# Shaping a minibinder for 3-hydroxyacyl-[acyl-carrier-protein] dehydratase

A loop phenylalanine, flanked by a histidine and a proline, marks this site on 3-hydroxyacyl-[acyl-carrier-protein] dehydratase. An 85-residue minibinder starts with its helices around that ring and a strand paired with a second stretch of the target. All structures and binding outcomes here are computational estimates, and none has been measured.

Target: MSLLESLKKSEKAGVVYDADVVHELLPQKFPFAFVDEVLSLELGDGKEVQPSLVGLYHVTGEEKFFQGHFPGNPVMPGVLQVESMAQAATLLTMIAREAEVVGKRPAFMGIENCRFRNPVLPGMDLRLEVKLISVRHGIFKYAGKAFSGDKLMCEADFVAAMV

Starting binder: GKIKATYDLDGGKKTYDPQKDLTKEELEEIAKAVKEFMEKGDEETAKKLYKLAYDKLKKKYPDIDEMILYWITINLIMIMAYQMQ

Backbone model:
């Protein structure tokens, strides 16, 4: 039975996988899990339709990264916005490319064209839109965008190998 | 892996690229402080690191919004720590 077939679907409209399913599946565990739900999943067709996933992360203000050694206003570090997108990309790849990645973990090799557009504050929800752009010789390339409502917070291209 | 990050705020009217805007010497000084923080992990070392990075960035961007300066400072520290692993 494939992972796709075994994963429990959400009963909520607009949600494919609930947080309990997502957090069990993620390699990263509390307090480093930065995706809560999967809102949509596109497996792709191997031609024109690229695999993609839309995830959701709730920024509550109670996260450990707000309880740091560094003084300042509560703002989500930008690199953790990228990490949230990377975790969404990992979920996409585990589900859409299971045979290639079973028993492996992501090793992120680089982040390119990373642009921070807006700071993420407590109370925001991050909508994580990730696409698998290409796979060549075990190297996975992704494009990611993070939104809060209609506002673009961050975008990046990133590259991983499954090891 | 390397992280190269830029900031493009207010529709492109406020842009920052700390990794290019700071000198090699400034980045090396911050990196040394990051290494010390990673080794000790105490509050005193964290405050020293933050102040060092903040002061260099404030000097480079004297008119920057304080919340944005904090955000960029934290990001630079975390990027540099990530690159050491």

Each candidate changes the parent, the best binder so far. Residues belong to the binder unless assigned to the target.

## Candidate 1: glutamate 43 to lysine, alanine 46 to valine, tyrosine 70 to histidine, methionine 78 to arginine

Problem: In the second helix, Glu43 grazes target His69 and Ala46 rests against it. In the third, Tyr70 meets target Pro71, Gly72 and Val75, and Met78 meets target Pro77 and Leu80. How do the replacements fare?

Solution: Predicted affinity falls sharply, with no reliable pose. Arginine may suit its nonpolar surroundings poorly, but no change is isolated.

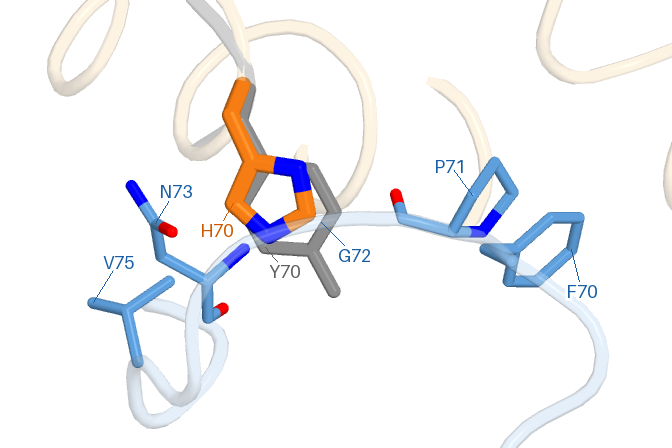
Tyrosine 70 to histidine, overlaid on the parent's pose near target Pro71 and Val75, with old side chains gray, new ones orange and target residues blue. Here and below, any dashes link polar atoms that lie close in one sampled model; the description keeps to bonds found in a majority of the models.

## Candidate 2: threonine 6 to isoleucine

Problem: Thr6, in the strand, pairs its backbone with target Cys114 and Phe116 and makes another hydrogen bond to that cysteine's backbone. Does its hydroxyl matter?

Solution: Predicted binding is essentially unchanged, and the parent stays. Ile6 keeps the pairing and leans on target Arg115, perhaps offsetting the lost bond.

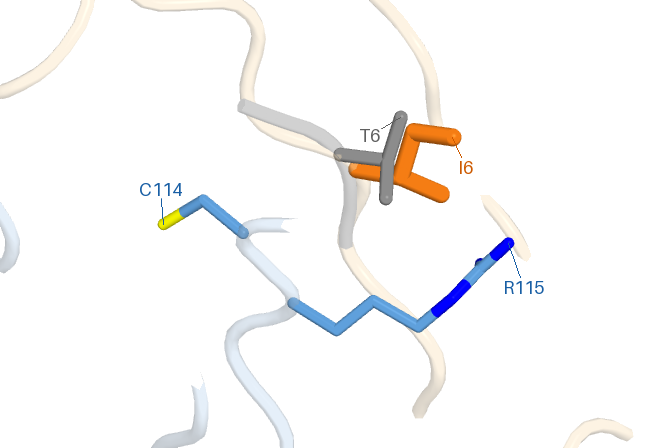
Threonine 6 to isoleucine, beside target Cys114 and Arg115.

## Candidate 3: threonine 6 to isoleucine, tyrosine 7 to phenylalanine, tyrosine 70 to lysine, methionine 78 to phenylalanine

Problem: Thr6 pairs with the target, and Tyr7 lies against target Phe116. Tyr70 and Met78 reach target Pro71 and Pro77, respectively. What does this combination do?

Solution: It is predicted to improve binding and becomes the parent. Ile6 meets target Arg115, Phe7 retains target Phe116, and Lys70 only brushes target Gly72. Phe78 contacts target Phe70 and Pro77, while Asp8 gains a salt bridge to target Arg115. Aromatic packing may contribute, though credit cannot be divided.

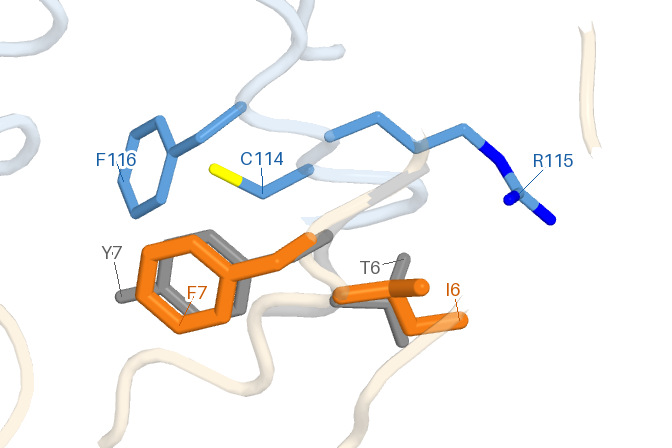
Threonine 6 to isoleucine and tyrosine 7 to phenylalanine, beside target Cys114, Arg115 and Phe116.

## Candidate 4: leucine 9 to lysine

Problem: Leu9, in the strand, lightly touches target Arg117. What does a positive charge do here?

Solution: It is expected to hurt badly, leaving no dependable pose. Repulsion from the arginine is a plausible cause.

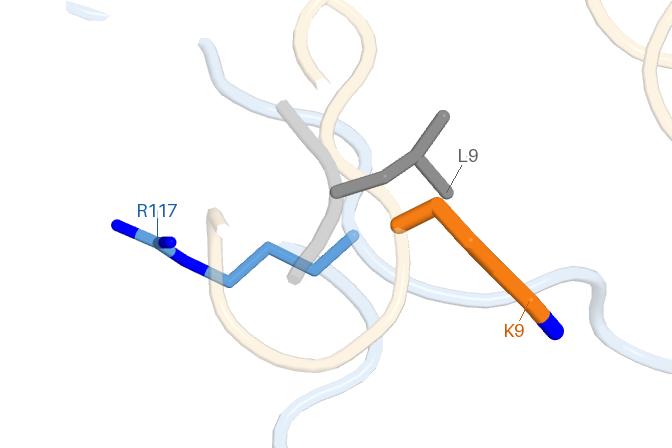
Leucine 9 to lysine, near target Arg117.

## Candidate 5: glycine 41 to glutamate

Problem: Gly41, in a loop, skims target His69. What does adding a side chain do?

Solution: Predicted affinity holds about level, so Gly41 stays. Glutamate also just skims the histidine, probably too peripheral to matter, and Phe37 loses contact with it.

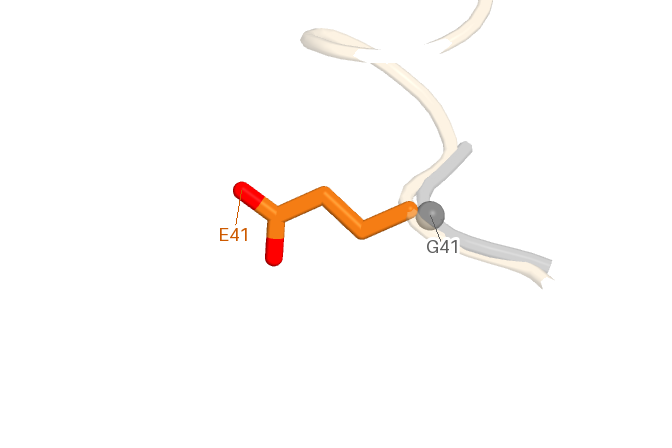
Glycine 41 to glutamate, with no target residue close enough to draw.

## Candidate 6: isoleucine 6 to threonine, aspartate 8 to glutamate, isoleucine 74 to asparagine, phenylalanine 78 to methionine

Problem: Ile6 and Asp8 pair with the target, and Asp8 forms salt bridges to target Arg115 and Arg117. In the third helix, Ile74 touches target Val75, and Phe78 touches target Phe70 and Pro77. How does binding respond?

Solution: Predicted affinity drops steeply, and no trustworthy pose emerges. Polar Asn74 may disturb nonpolar packing, though any of the changes could contribute.

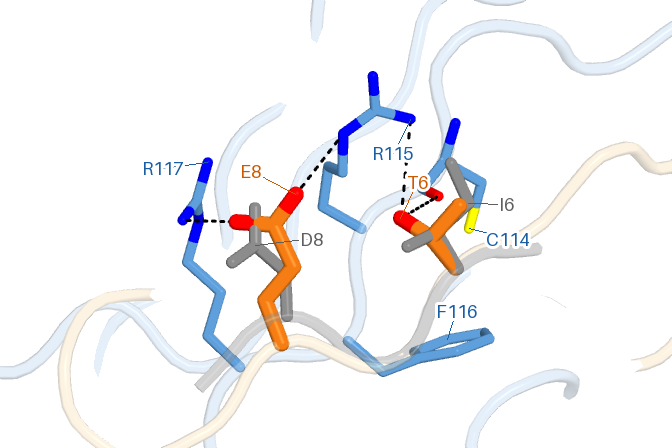
Aspartate 8 to glutamate and isoleucine 6 to threonine, along target Cys114 through Arg117.

## Candidate 7: phenylalanine 7 to tyrosine

Problem: Phe7 lies against target Phe116. What does restoring the hydroxyl do?

Solution: This is predicted to impair binding greatly. Tyr7 keeps the ring contact, Ile74 loses target Val75, and Asn75 gains a hydrogen bond to target Val79's backbone. The hydroxyl may be costly to bury, but the contacts leave the size of the loss unexplained.

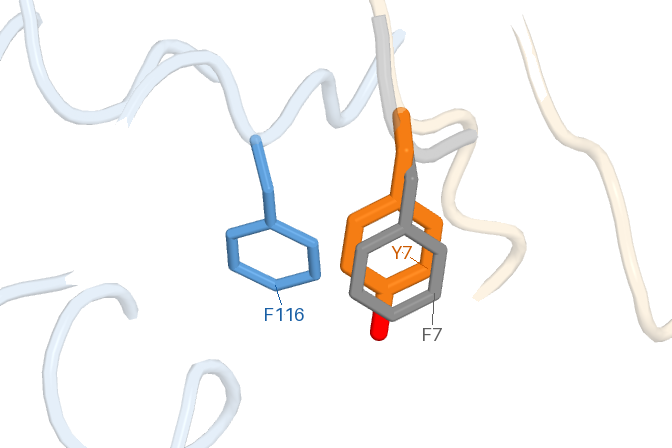
Phenylalanine 7 to tyrosine, beside target Phe116.

## Candidate 8: asparagine 75 to isoleucine

Problem: Asn75, in the third helix, hydrogen-bonds to target Gly78's backbone. How does a nonpolar residue compare?

Solution: A large fall in affinity is predicted, with no credible pose. Isoleucine's side chain cannot hydrogen-bond, probably leaving that backbone without a partner.

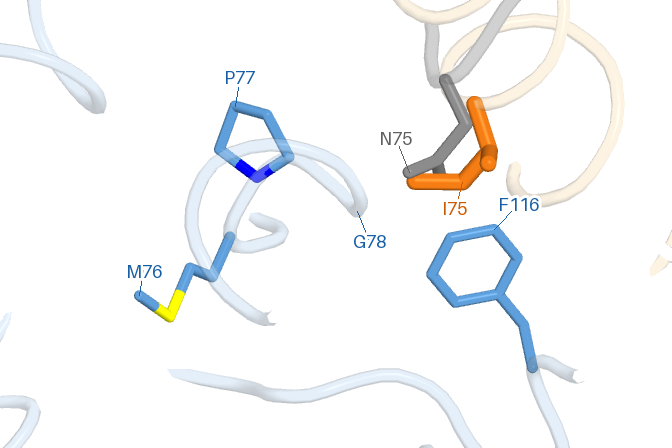
Asparagine 75 to isoleucine, near target Pro77, Gly78 and Phe116.

## Candidate 9: aspartate 8 to tyrosine, leucine 9 to phenylalanine, phenylalanine 37 to tyrosine, glutamate 43 to histidine

Problem: Asp8 bridges target Arg115 and Arg117, and Leu9 brushes the latter. Phe37, in the first helix, meets target His69 and Phe70, while Glu43 grazes that histidine. What do the new rings bring?

Solution: They are expected to hurt severely, and the pose becomes uncertain. Losing Asp8's charge is one possible cause among several.

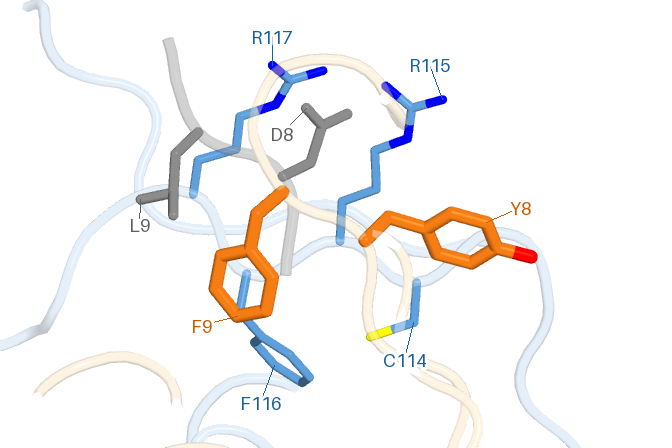
Aspartate 8 to tyrosine and leucine 9 to phenylalanine, near target Arg115, Phe116 and Arg117.

## Candidate 10: methionine 67 to glutamate

Problem: Met67, in the third helix, makes glancing contact with target Asn73. What does an acid do here?

Solution: Predicted affinity rises, and Glu67 is carried forward. It hydrogen-bonds to the asparagine, whose amide likely suits a carboxylate better than methionine.

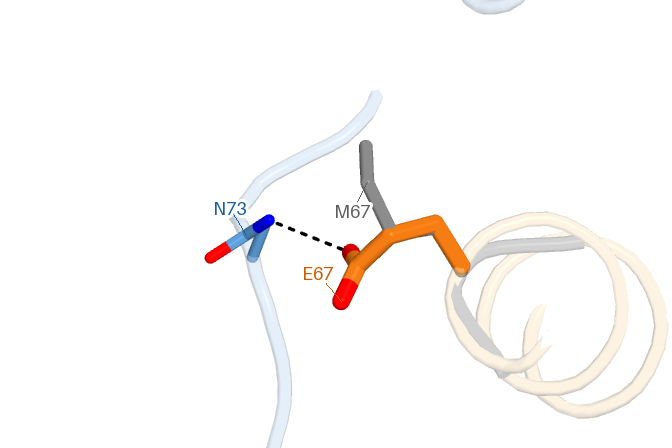
Methionine 67 to glutamate, beside target Asn73.

## Candidate 11: isoleucine 77 to tyrosine

Problem: Ile77, in the third helix, presses against target Phe70. How does a ring compare?

Solution: Tyrosine is predicted to impair binding substantially. It touches target Phe70, but Ala46 and Ile74 no longer do, suggesting that its bulk displaces them.

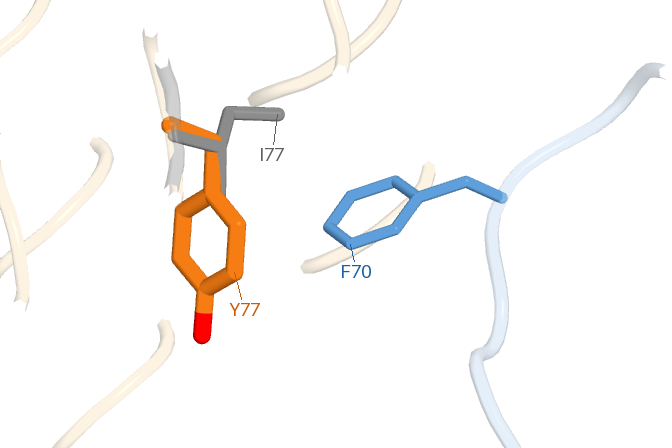
Isoleucine 77 to tyrosine, beside target Phe70.

## Candidate 12: phenylalanine 37 to asparagine, leucine 49 to isoleucine, isoleucine 74 to leucine, phenylalanine 78 to leucine

Problem: These residues, spread across the three helices, all touch target Phe70. What does reshaping its surroundings do?

Solution: Predicted affinity falls a long way. Asn37 and Ile49 make no stable target contact, Leu74 and Leu78 reach target His69, and Leu78 and Ala46 lose target Phe70. Together, the changes seem to loosen the pocket around that ring.

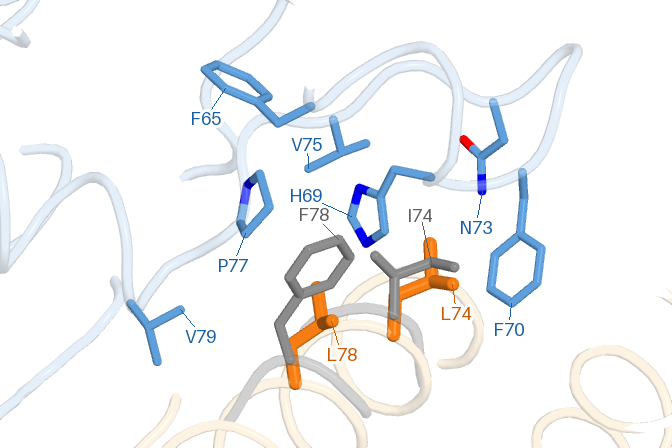
Phenylalanine 78 to leucine and isoleucine 74 to leucine, around target His69, Phe70 and Pro77.

## Candidate 13: phenylalanine 7 to tyrosine, leucine 9 to phenylalanine, alanine 53 to valine, phenylalanine 78 to methionine

Problem: Phe7 touches target Phe116, Leu9 target Arg117, and Phe78 target Phe70 and Pro77. Ala53, in the second helix, has no lasting target contact. How does this set fare?

Solution: It is expected to hurt greatly. Phe9 adds contact with target Phe116, but Met78 loses target Phe70, and Trp71 loses target Arg117 and Asn118. Tyr7, costly alone in an earlier parent, may explain much of this.

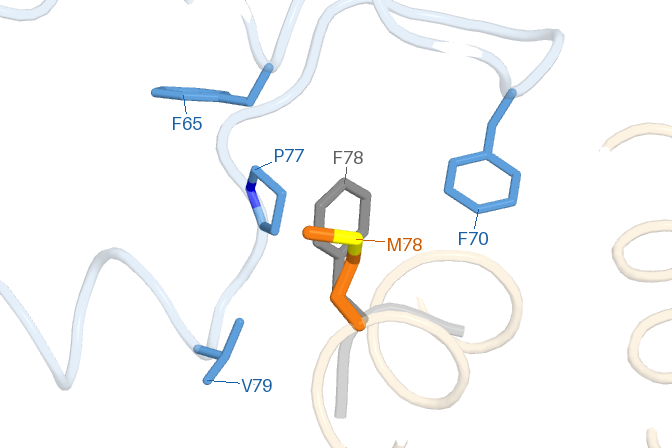
Phenylalanine 78 to methionine, near target Phe70 and Pro77.

## Candidate 14: phenylalanine 7 to glutamine, phenylalanine 37 to methionine, phenylalanine 78 to leucine, isoleucine 79 to threonine

Problem: Phe7 and the third helix's Ile79 contact target Phe116, with Ile79 also reaching target Val79. Phe37 and Phe78 contact target Phe70. What follows from these changes?

Solution: Predicted affinity plunges, with no convincing pose. Packing around both target rings may suffer at once.

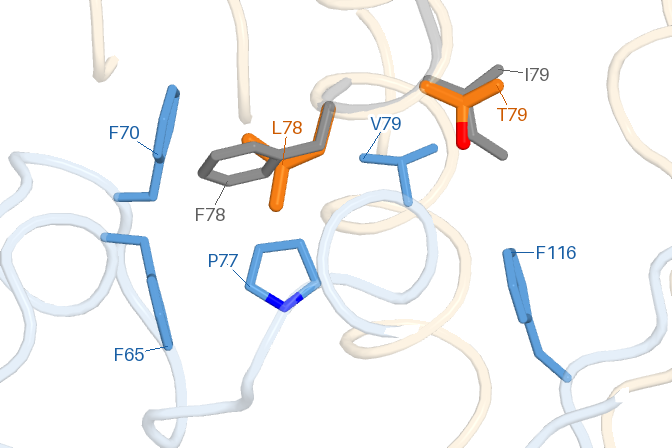
Phenylalanine 78 to leucine and isoleucine 79 to threonine, overlaid on the parent's pose near target Phe70, Val79 and Phe116.

## Candidate 15: glutamine 83 to asparagine

Problem: Gln83, late in the third helix, has no persistent target contact. Does shortening it matter?

Solution: The change is expected to help, and this candidate becomes the parent. Asn83 also stays clear of the target, while Phe37 and Gly41 lose target His69. These contacts do not explain the gain.

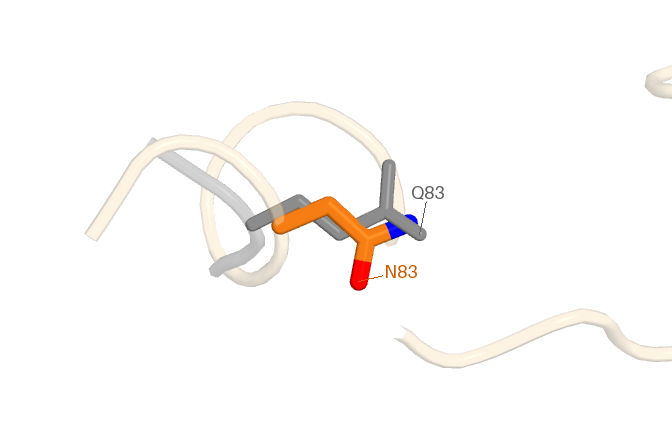
Glutamine 83 to asparagine, with no target residue within drawing range.

## Candidate 16: isoleucine 6 to tyrosine, aspartate 8 to glutamate, leucine 49 to methionine, phenylalanine 78 to valine

Problem: Ile6 leans on target Arg115, Asp8 bridges target Arg115 and Arg117, and Leu49 and Phe78 touch target Phe70. What does resizing them do?

Solution: A steep decline in affinity is predicted. Strand pairing and position 49's contact survive, but Glu8 bridges only target Arg117, and Val78 and Ala46 lose target Phe70. Either loss could contribute.

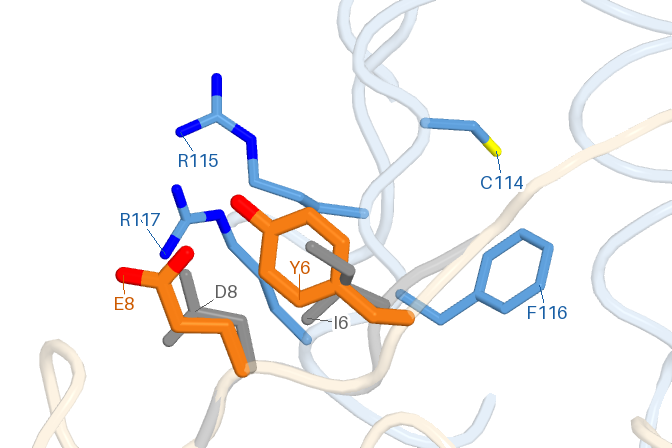
Aspartate 8 to glutamate and isoleucine 6 to tyrosine, beside target Arg115 and Arg117.

## Candidate 17: tryptophan 71 to leucine

Problem: Trp71, in the third helix, spans target Val75 and Phe116 through Pro119. How does leucine compare?

Solution: It is predicted to impair binding severely. Leu71 reaches only target Val75 and Pro119, and Ile79 loses target Phe116. Leucine seems too small to fill the space.

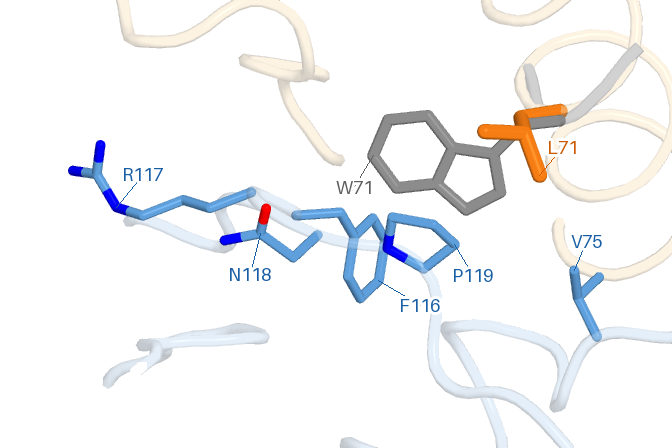
Tryptophan 71 to leucine, among target Val75, Phe116, Arg117, Asn118 and Pro119.

## The final binder

Candidate 15 is the best overall, with a confidently modelled interface and predicted binding far better than the start. It carries Ile6, Phe7, Glu67, Lys70, Phe78 and Asn83.

Final binder: GKIKAIFDLDGGKKTYDPQKDLTKEELEEIAKAVKEFMEKGDEETAKKLYKLAYDKLKKKYPDIDEEILKWITINLIFIMAYNMQ

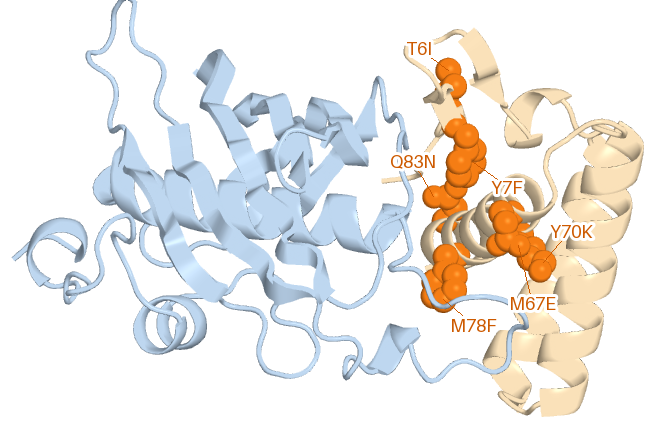
The final complex, with the target pale blue, the binder pale orange and side chains that differ from the start as orange spheres.

## What this target wants

The predictions favor a close-fitting, largely nonpolar pocket for target Phe70, built from Phe37, Ala46, Leu49, Tyr50, Ile74, Ile77 and Phe78. Around target Phe116, they favor Phe7, Ile79 and the broad ring of Trp71.

The favored polar contacts are backbone pairing with target Cys114 and Phe116, Asp8's bridges to target Arg115 and Arg117, and Asn75's bond to target Gly78. Glu67 is also preferred, although its bond to target Asn73 is not evident in the final model.

Single changes argue against tyrosine at 7 or 77, lysine at 9, leucine at 71 and isoleucine at 75. Support for Asp8 and Phe78 is less direct, since they change only alongside other residues.